Scientist: The target is the copper chaperone PCu(A)C from Thalassotalea euphylliae, possibly just one domain of it. The site is a face of strands and their neighboring loops, where methionines and histidines lie among polar and charged residues.

The target sequence is MKLFVQLITAVTLFTASFHSVAKSAEIVVEDAYVREVIPGNSVTSAYMTITNQGGQAIKLVAAKSDDIPLIEIHEHTMHDGMMKMGQVAFVEIDANAQVKLQPMGLHLMMFDLEQPLAAGQQIAVTLVFDNNTSLDVNLPVRSIKTMKKQAKHHHH

The starting minibinder, with three helices, is SDDFIKLPEEIIEKMLKELKKMIKKLKKLIKMYKNGENVTLKQVRQQLNNTQATALPLSFQTDAEELKKFKKEIKKLRKEVKKLK

Backbone model:
């Protein structure tokens, strides 16, 4: 009888350990923007740096906007001279780490735009994470010319 | 940083070749869907979106006439896909 009681106690302790609450992540978004969309075009992209200040890895699983009909997470990766392009299900961001969403890498694609997006406009986007958190971010629209100029002068 | 790096011309050419293949695949999937073959509308729409997502960054890498032709073709295919039910 004593051995059975000791086994129940040990199981209870292990069960409590398996039910420990994960720490809430603190998520910071910086350098966020949307590329300008001129009349006649219906697709753009958005970029940002996402920092996970929490103790648990998180996943960005979706992005939404009242201004953008469809937003998807995409990648452009180069491996052995082959470009891999397409939608991905999530972006994993390790504890105390950051991920940059950028033109050649992971980024947001925005589809089915019905209106132009002019430089200087603000686009509200909600980022959705796998831990039931969401984060509202205001993204300025940036000119295409500014982006091309910066790309030409980056090599210093 | 929001820096945009100019890609080597060899890489741009590989991206253009891949874009051409993606357009061809999109046309094939549209045809298969219309013919009642084993293709869903979700698959067609996903291929359209991936094709648009590949073409967009190329427009900041090159002014090639081939890309201009591809972008016009993609716009036509987008309109066709929007009509599918």
């Amino acid at each position: 009888m004593k051995l059975f009681v000791q086994l129940i106690t040990a199981v209870t302790l292990f069960t409590a350990s398996f039910h420990s609450v994960a720490k809430s992540a603190e998520i910071v978004v910086e350098d966020a923007y949307v590329r300008e969309v001129i009349p006649g075009n219906s697709v753009t992209s958005a970029y940002m740096t996402i920092t996970n200040q929490g103790g648990q890895a998180i996943k960005l699983v979706a992005a939404k906007s009242d201004d953008i009909p469809l937003i998807e997470i995409h990648e452009h990766t180069m491996h052995d001279g082959m470009m891999k392009m397409g939608q991905v299900a999530f972006v994993e961001i390790d504890a105390n780490a950051q991920v940059k969403l950028q033109p050649m890498g992971l980024h947001l694609m925005m589809f089915d735009l019905e209106q132009p997006l002019a430089a200087g406009q603000q686009i509200a986007v909600t980022l959705v994470f796998d831990n039931n958190t969401s984060l509202d971010v205001n993204l300025p629209v940036r000119s295409i010319k500014t982006m091309k100029k910066q790309a030409k002068h980056h090599h210093h | 940083s929001d820096d945009f790096i100019k890609l080597p011309e060899e890489i741009i050419e590989k991206m253009l070749k891949e874009l051409k293949k993606m357009i061809k695949k999109l046309k094939k999937l549209i045809k298969m869907y219309k013919n009642g073959e084993n293709v869903t509308l979700k698959q067609v729409r996903q291929q359209l979106n991936n094709t648009q997502a590949t073409a967009l960054p190329l427009s900041f890498q090159t002014d090639a006439e081939e890309l201009k032709k591809f972008k016009k073709e993609i716009k036509k295919l987008r309109k066709e896909v929007k009509k599918l039910k």

Colleague: All structures and binding outcomes here come from computation rather than experiment.

Scientist: The first mutant has Q to A at position 52 and K to V at position 75. Binder Q52 rests against target V43 and F111, while K75 hydrogen-bonds to target N41 and the G40 backbone. Is binding better or worse?

Colleague: Worse, by prediction. A52 keeps only V43, and V75 merely grazes G40 and N41. Shortening either side chain could be responsible, despite new contacts with target R35 and Y47.

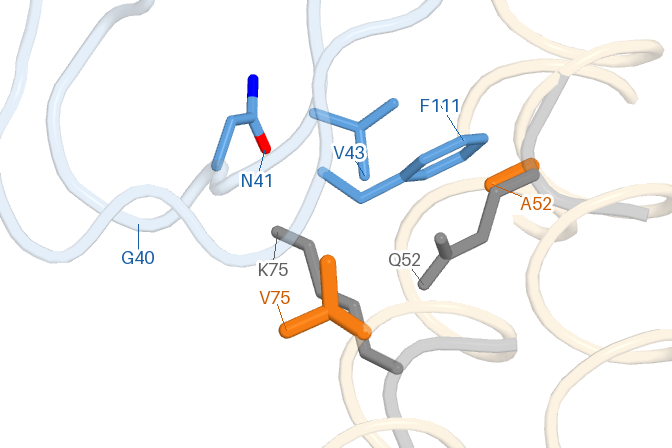
Q to A at position 52 and K to V at position 75 beside target G40, N41, V43 and F111, with old side chains gray, new ones orange and target residues blue. Throughout, dashed lines are the polar contacts of just the one model drawn; the discussion ignores those that don't recur across predictions.

Scientist: Take A to M at position 53 with K to L at position 75. Binder A53, in the second helix, sits against target H74 and M109, and K75 has those hydrogen bonds. Does binding drop?

Colleague: Yes, predicted binding drops sharply, and no reliable pose emerges. Methionine may crowd a tight spot, though leucine also gives up lysine's hydrogen bonding.

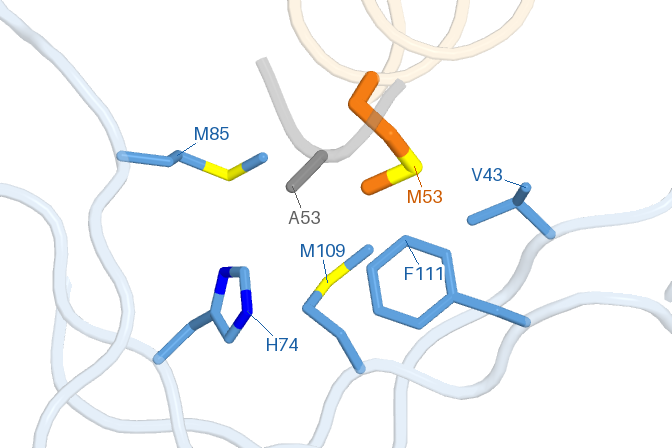
A to M at position 53 near target H74, M109 and F111.

Scientist: Do D to S at position 2 and A to V at position 53 weaken or strengthen the association? Binder D2 forms a salt bridge with target R142, and A53 meets target H74 and M109.

Colleague: They are predicted to weaken it greatly, again leaving the pose uncertain. Both larger residues at 53 fare badly, suggesting limited room, but neither comes alone.

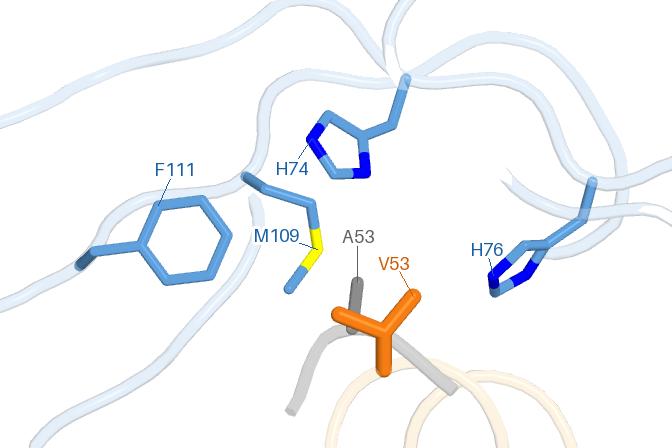
A to V at position 53 near target H74, H76, M109 and F111.

Scientist: Predict the consequence of D to E at position 2 and K to Y at position 75, whose old side chains reach target R142 and the G40–N41 loop, respectively.

Colleague: Probably weaker engagement. E2 finds no lasting partner, and Y75 only brushes G40. Losing polar contacts at both places may explain it.

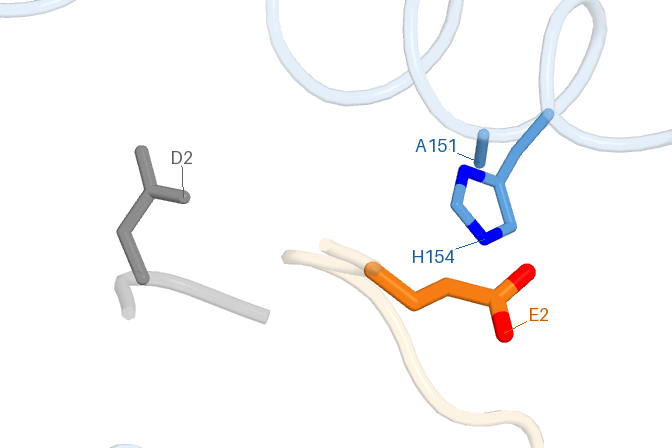
D to E at position 2 near target A151 and H154, with the old binder overlaid on the new pose.

Scientist: How does a mutant with I to Y at position 11 and L to Y at position 56 stack up against the starting design? Binder I11 touches target M78, and L56 touches target T44 and M109.

Colleague: Ahead in predicted binding, so it becomes the current lead. Y11 stays on M78. Y56 spreads over target R35, V43, T44, S45 and M109, hydrogen-bonding to R35 and T44. A ring with a hydroxyl plausibly suits this partly polar patch, but the credit is shared, and the pose shifts too, letting binder Q46 hydrogen-bond to target E72.

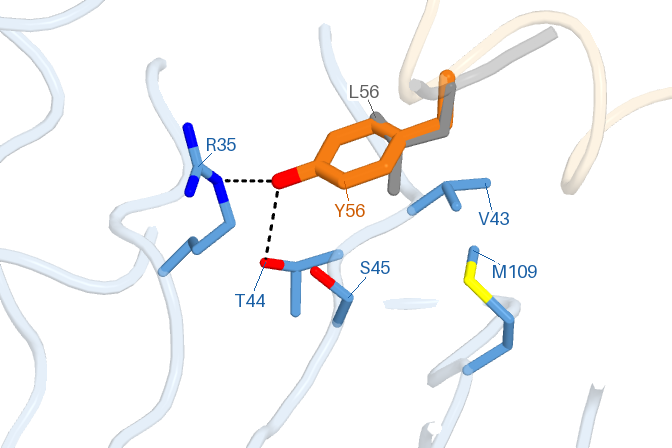
L to Y at position 56 among target R35, V43, T44, S45 and M109.

Scientist: Tell me whether E to F at position 9 and Q to F at position 61 leave binding better or worse. Neither old residue has a steady target contact.

Colleague: Much worse, according to the prediction. F9 stays out of the interface, while F61 lies against target P103 and M104. The Q46 hydrogen bond disappears, as do binder D3's contact with target P103 and A53's with target F111. The added bulk may unseat the binder.

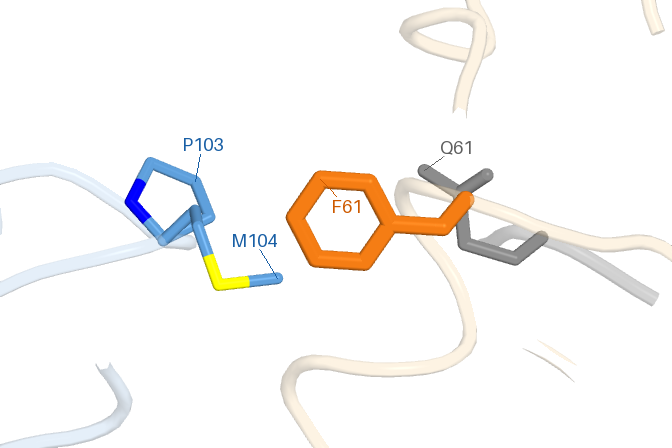
Q to F at position 61 beside target P103 and M104.

Scientist: Judge K to R at position 6 with R to A at position 78. Binder K6 has no consistent partner, while R78, in the third helix, forms a salt bridge with target D112. Does binding fall?

Colleague: Yes, the modelled fall is steep. R6 skims target M147 and H155, A78 loses touch with the target, and the Q46 hydrogen bond goes. The missing salt bridge may contribute.

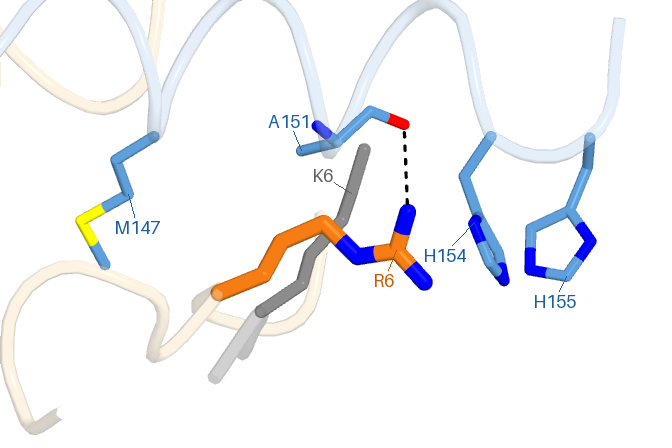
K to R at position 6 near target M147, A151, H154 and H155.

Scientist: Does N to Y at position 49 weaken or strengthen the association? Binder N49 hydrogen-bonds to target E72 and touches F111.

Colleague: It strengthens the predicted association and joins the current lead. Y49 covers target L70, F111 and D112, and hydrogen-bonds to D112. This lone replacement earns the credit, probably because the ring buries hydrophobic surface while the hydroxyl reaches an acidic partner.

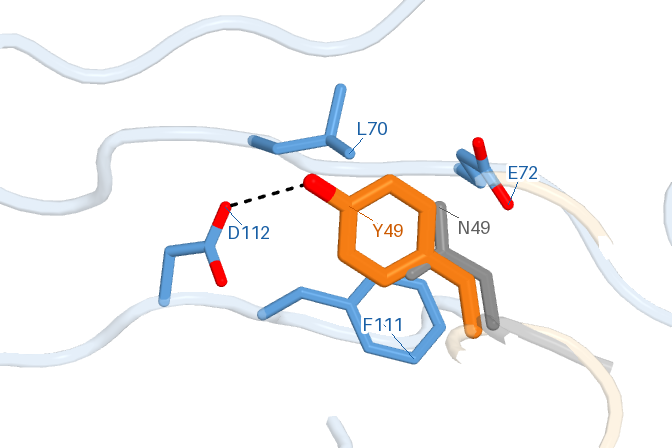
N to Y at position 49 beside target L70, E72, F111 and D112.

Scientist: What do you expect from Y to R at position 56 and R to M at position 78? Binder Y56 fills its patch around target T44, and R78 now leans on and hydrogen-bonds to target S42.

Colleague: Probably far weaker engagement, with no dependable pose. Arginine at 56 would trade the ring for a positive charge near target R35, and methionine is a poor hydrogen-bond partner. Either could matter.

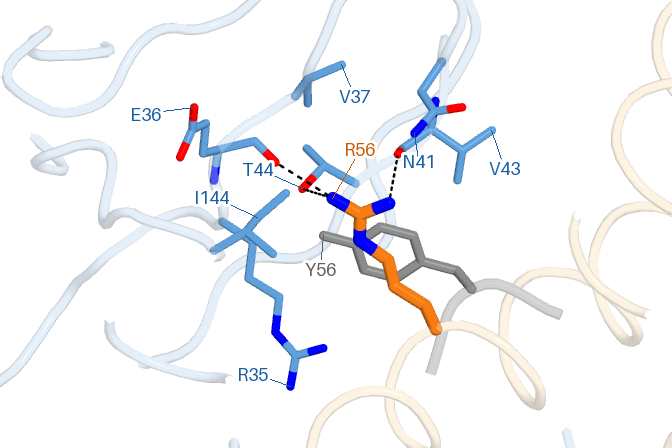
Y to R at position 56 near target R35, V43, T44 and I144.

Scientist: How do D to E at position 2 and K to E at position 34 compare with the current lead? Neither binder residue holds a target contact in this pose.

Colleague: That mutant falls behind in the prediction. Neither glutamate engages the target. Binder R78 stops resting on target S42, but other contacts appear, so there is no clear explanation.

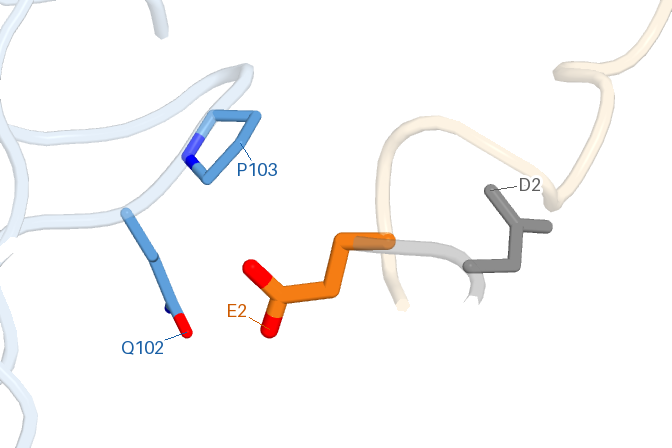
D to E at position 2 near target Q102 and P103, with the old binder superimposed on the new pose.

Scientist: Better or worse with D to W at position 3 and R to K at position 78? Binder D3 hydrogen-bonds to target Y33, and R78 sits on target S42.

Colleague: Predicted to be far worse. W3 contacts target R35, Y47, P103 and M104, and K78 keeps just a hydrogen bond to S42. Binder Y49 no longer rests on target D112, nor Q52 on target F111. The tryptophan's gains may come at the second helix's expense.

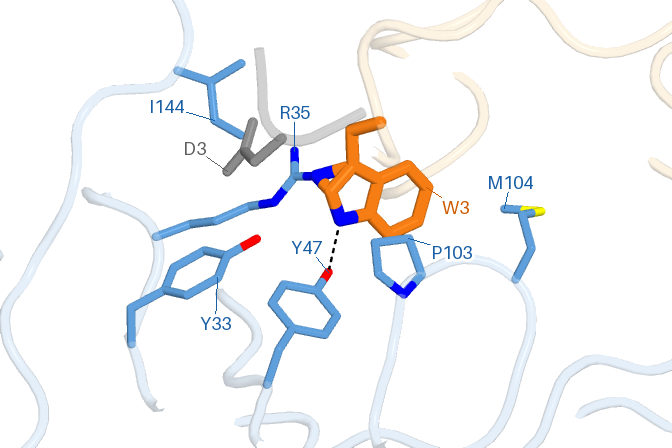
D to W at position 3 near target Y33, R35, Y47, P103 and M104, with the old binder overlaid on the new pose.

Scientist: Consider F to Y at position 4 with R to A at position 78. Binder F4, in the N-terminal loop, lies against target R35, P103 and M147, and R78 against target S42. Does binding drop?

Colleague: Yes, predicted binding drops. Neither new residue keeps a steady contact, and binder M15 leaves target H76. The pairing hides which loss matters.

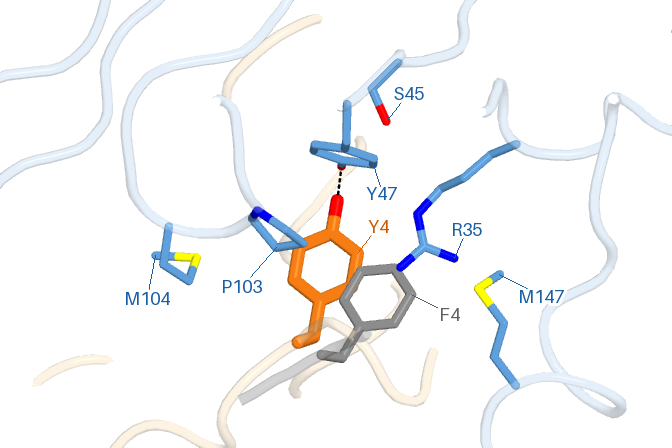
F to Y at position 4 near target R35, P103 and M147.

Scientist: Do F to D at position 4 and E to Q at position 18 weaken or strengthen the association? Binder F4 has those same three partners, and E18, in the first helix, touches target M85.

Colleague: They strengthen it in the model, and both enter the current lead. Neither new residue holds the target, but binder I5, L7 and P57 gain contacts with target M104, M83 and H76, respectively. The neighbors may settle more comfortably, and F4's contacts appear dispensable.

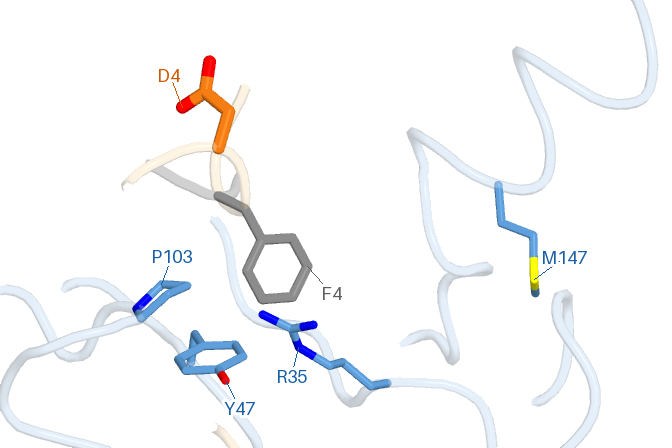
F to D at position 4 near target R35, Y47, P103 and M147.

Scientist: Predict the effect of Y to G at position 56. The tyrosine covers target V43, T44, S45 and M109 and hydrogen-bonds to T44.

Colleague: Probably much weaker engagement, and the binder cannot be placed with confidence. Glycine removes the whole side chain and may also loosen the helix.

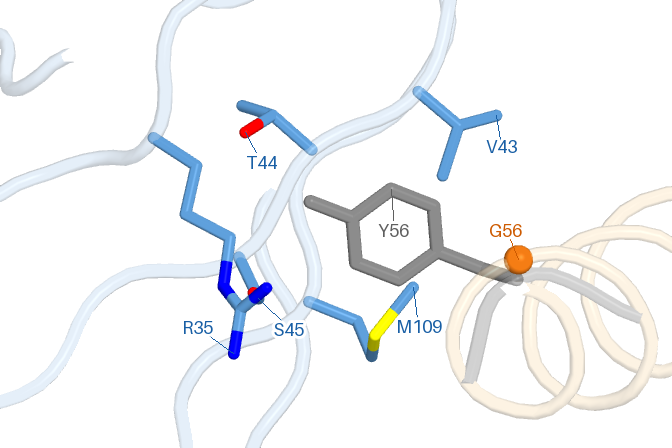
Y to G at position 56 near target R35, V43, T44, S45 and M109, with the mutant laid onto the earlier pose.

Scientist: Where do P to F at position 57 and R to Y at position 78 stand against the current lead? Binder P57 touches target H76. R78 contacts target S42, with a hydrogen bond, and now forms salt bridges with D112 and E114.

Colleague: Roughly level in predicted binding, so neither is kept. F57 reaches target H76, M85 and M104, while Y78 only rests on S42. Extra packing may offset the lost polar contacts, or both replacements may matter little.

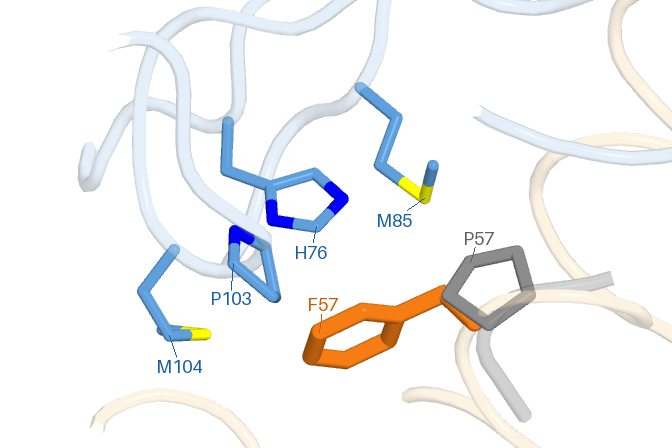
P to F at position 57 beside target H76, M85, P103 and M104.

Scientist: Tell me whether Y to I at position 56 is better or worse, with the tyrosine still spanning target V43, T44, S45 and M109.

Colleague: Far worse, as modelled. I56 retains V43 and M109 but loses T44 and S45, hydrogen bond included. Hydrophobicity alone seems insufficient. Tyrosine's breadth and hydroxyl would explain why designs carrying leucine, arginine, glycine or isoleucine here all trail their tyrosine counterparts.

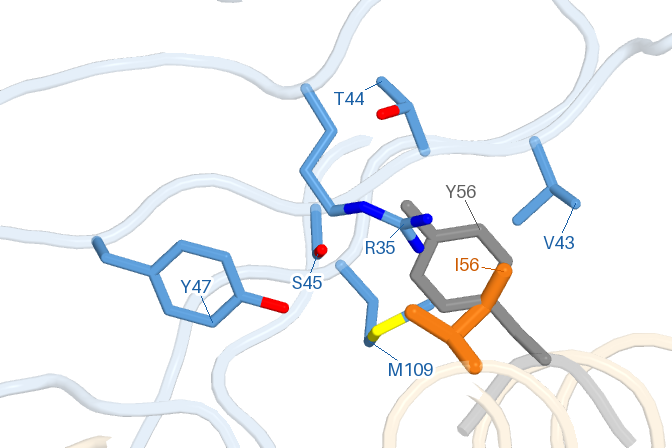
Y to I at position 56 among target V43, T44, S45 and M109.

Scientist: Which design comes out best?

Colleague: The one carrying D4, Y11, Q18, Y49 and Y56, with a confident modelled interface and far better predicted binding than the start.

Its sequence is SDDDIKLPEEYIEKMLKQLKKMIKKLKKLIKMYKNGENVTLKQVRQQLYNTQATAYPLSFQTDAEELKKFKKEIKKLRKEVKKLK

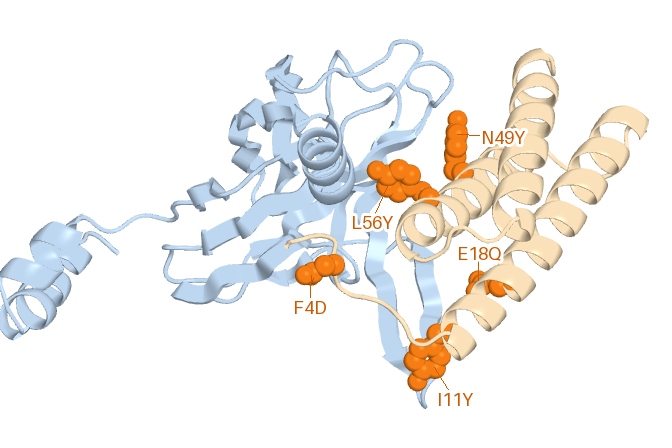
The final complex, with the target pale blue, the binder pale orange and side chains that differ from the start as orange spheres.

Scientist: So what does this target want from a binder?

Colleague: The predictions favor a second helix with two tyrosines, each combining packing with a hydrogen bond: Y49 at target L70, F111 and D112, and Y56 at target V43, T44, S45 and M109. These have the clearest support. Between them, small A53 fits against target M109 and F111, and Q52 covers target V43 and F111.

Around that core, hydrophobic binder residues I5, L7, Y11 and M15 meet the target's methionines, and F60 meets target R35 and I144. Long basic residues in the third helix suit the polar loops, with K75 at target N41 and R78 and K82 at the acidic D112–E114 stretch, although R78 can be exchanged without predicted loss alongside F57.

The predictions argue against giving up either tyrosine and, less firmly because those replacements come in pairs, against enlarging position 53 or adding large aromatics at 3, 9 or 61.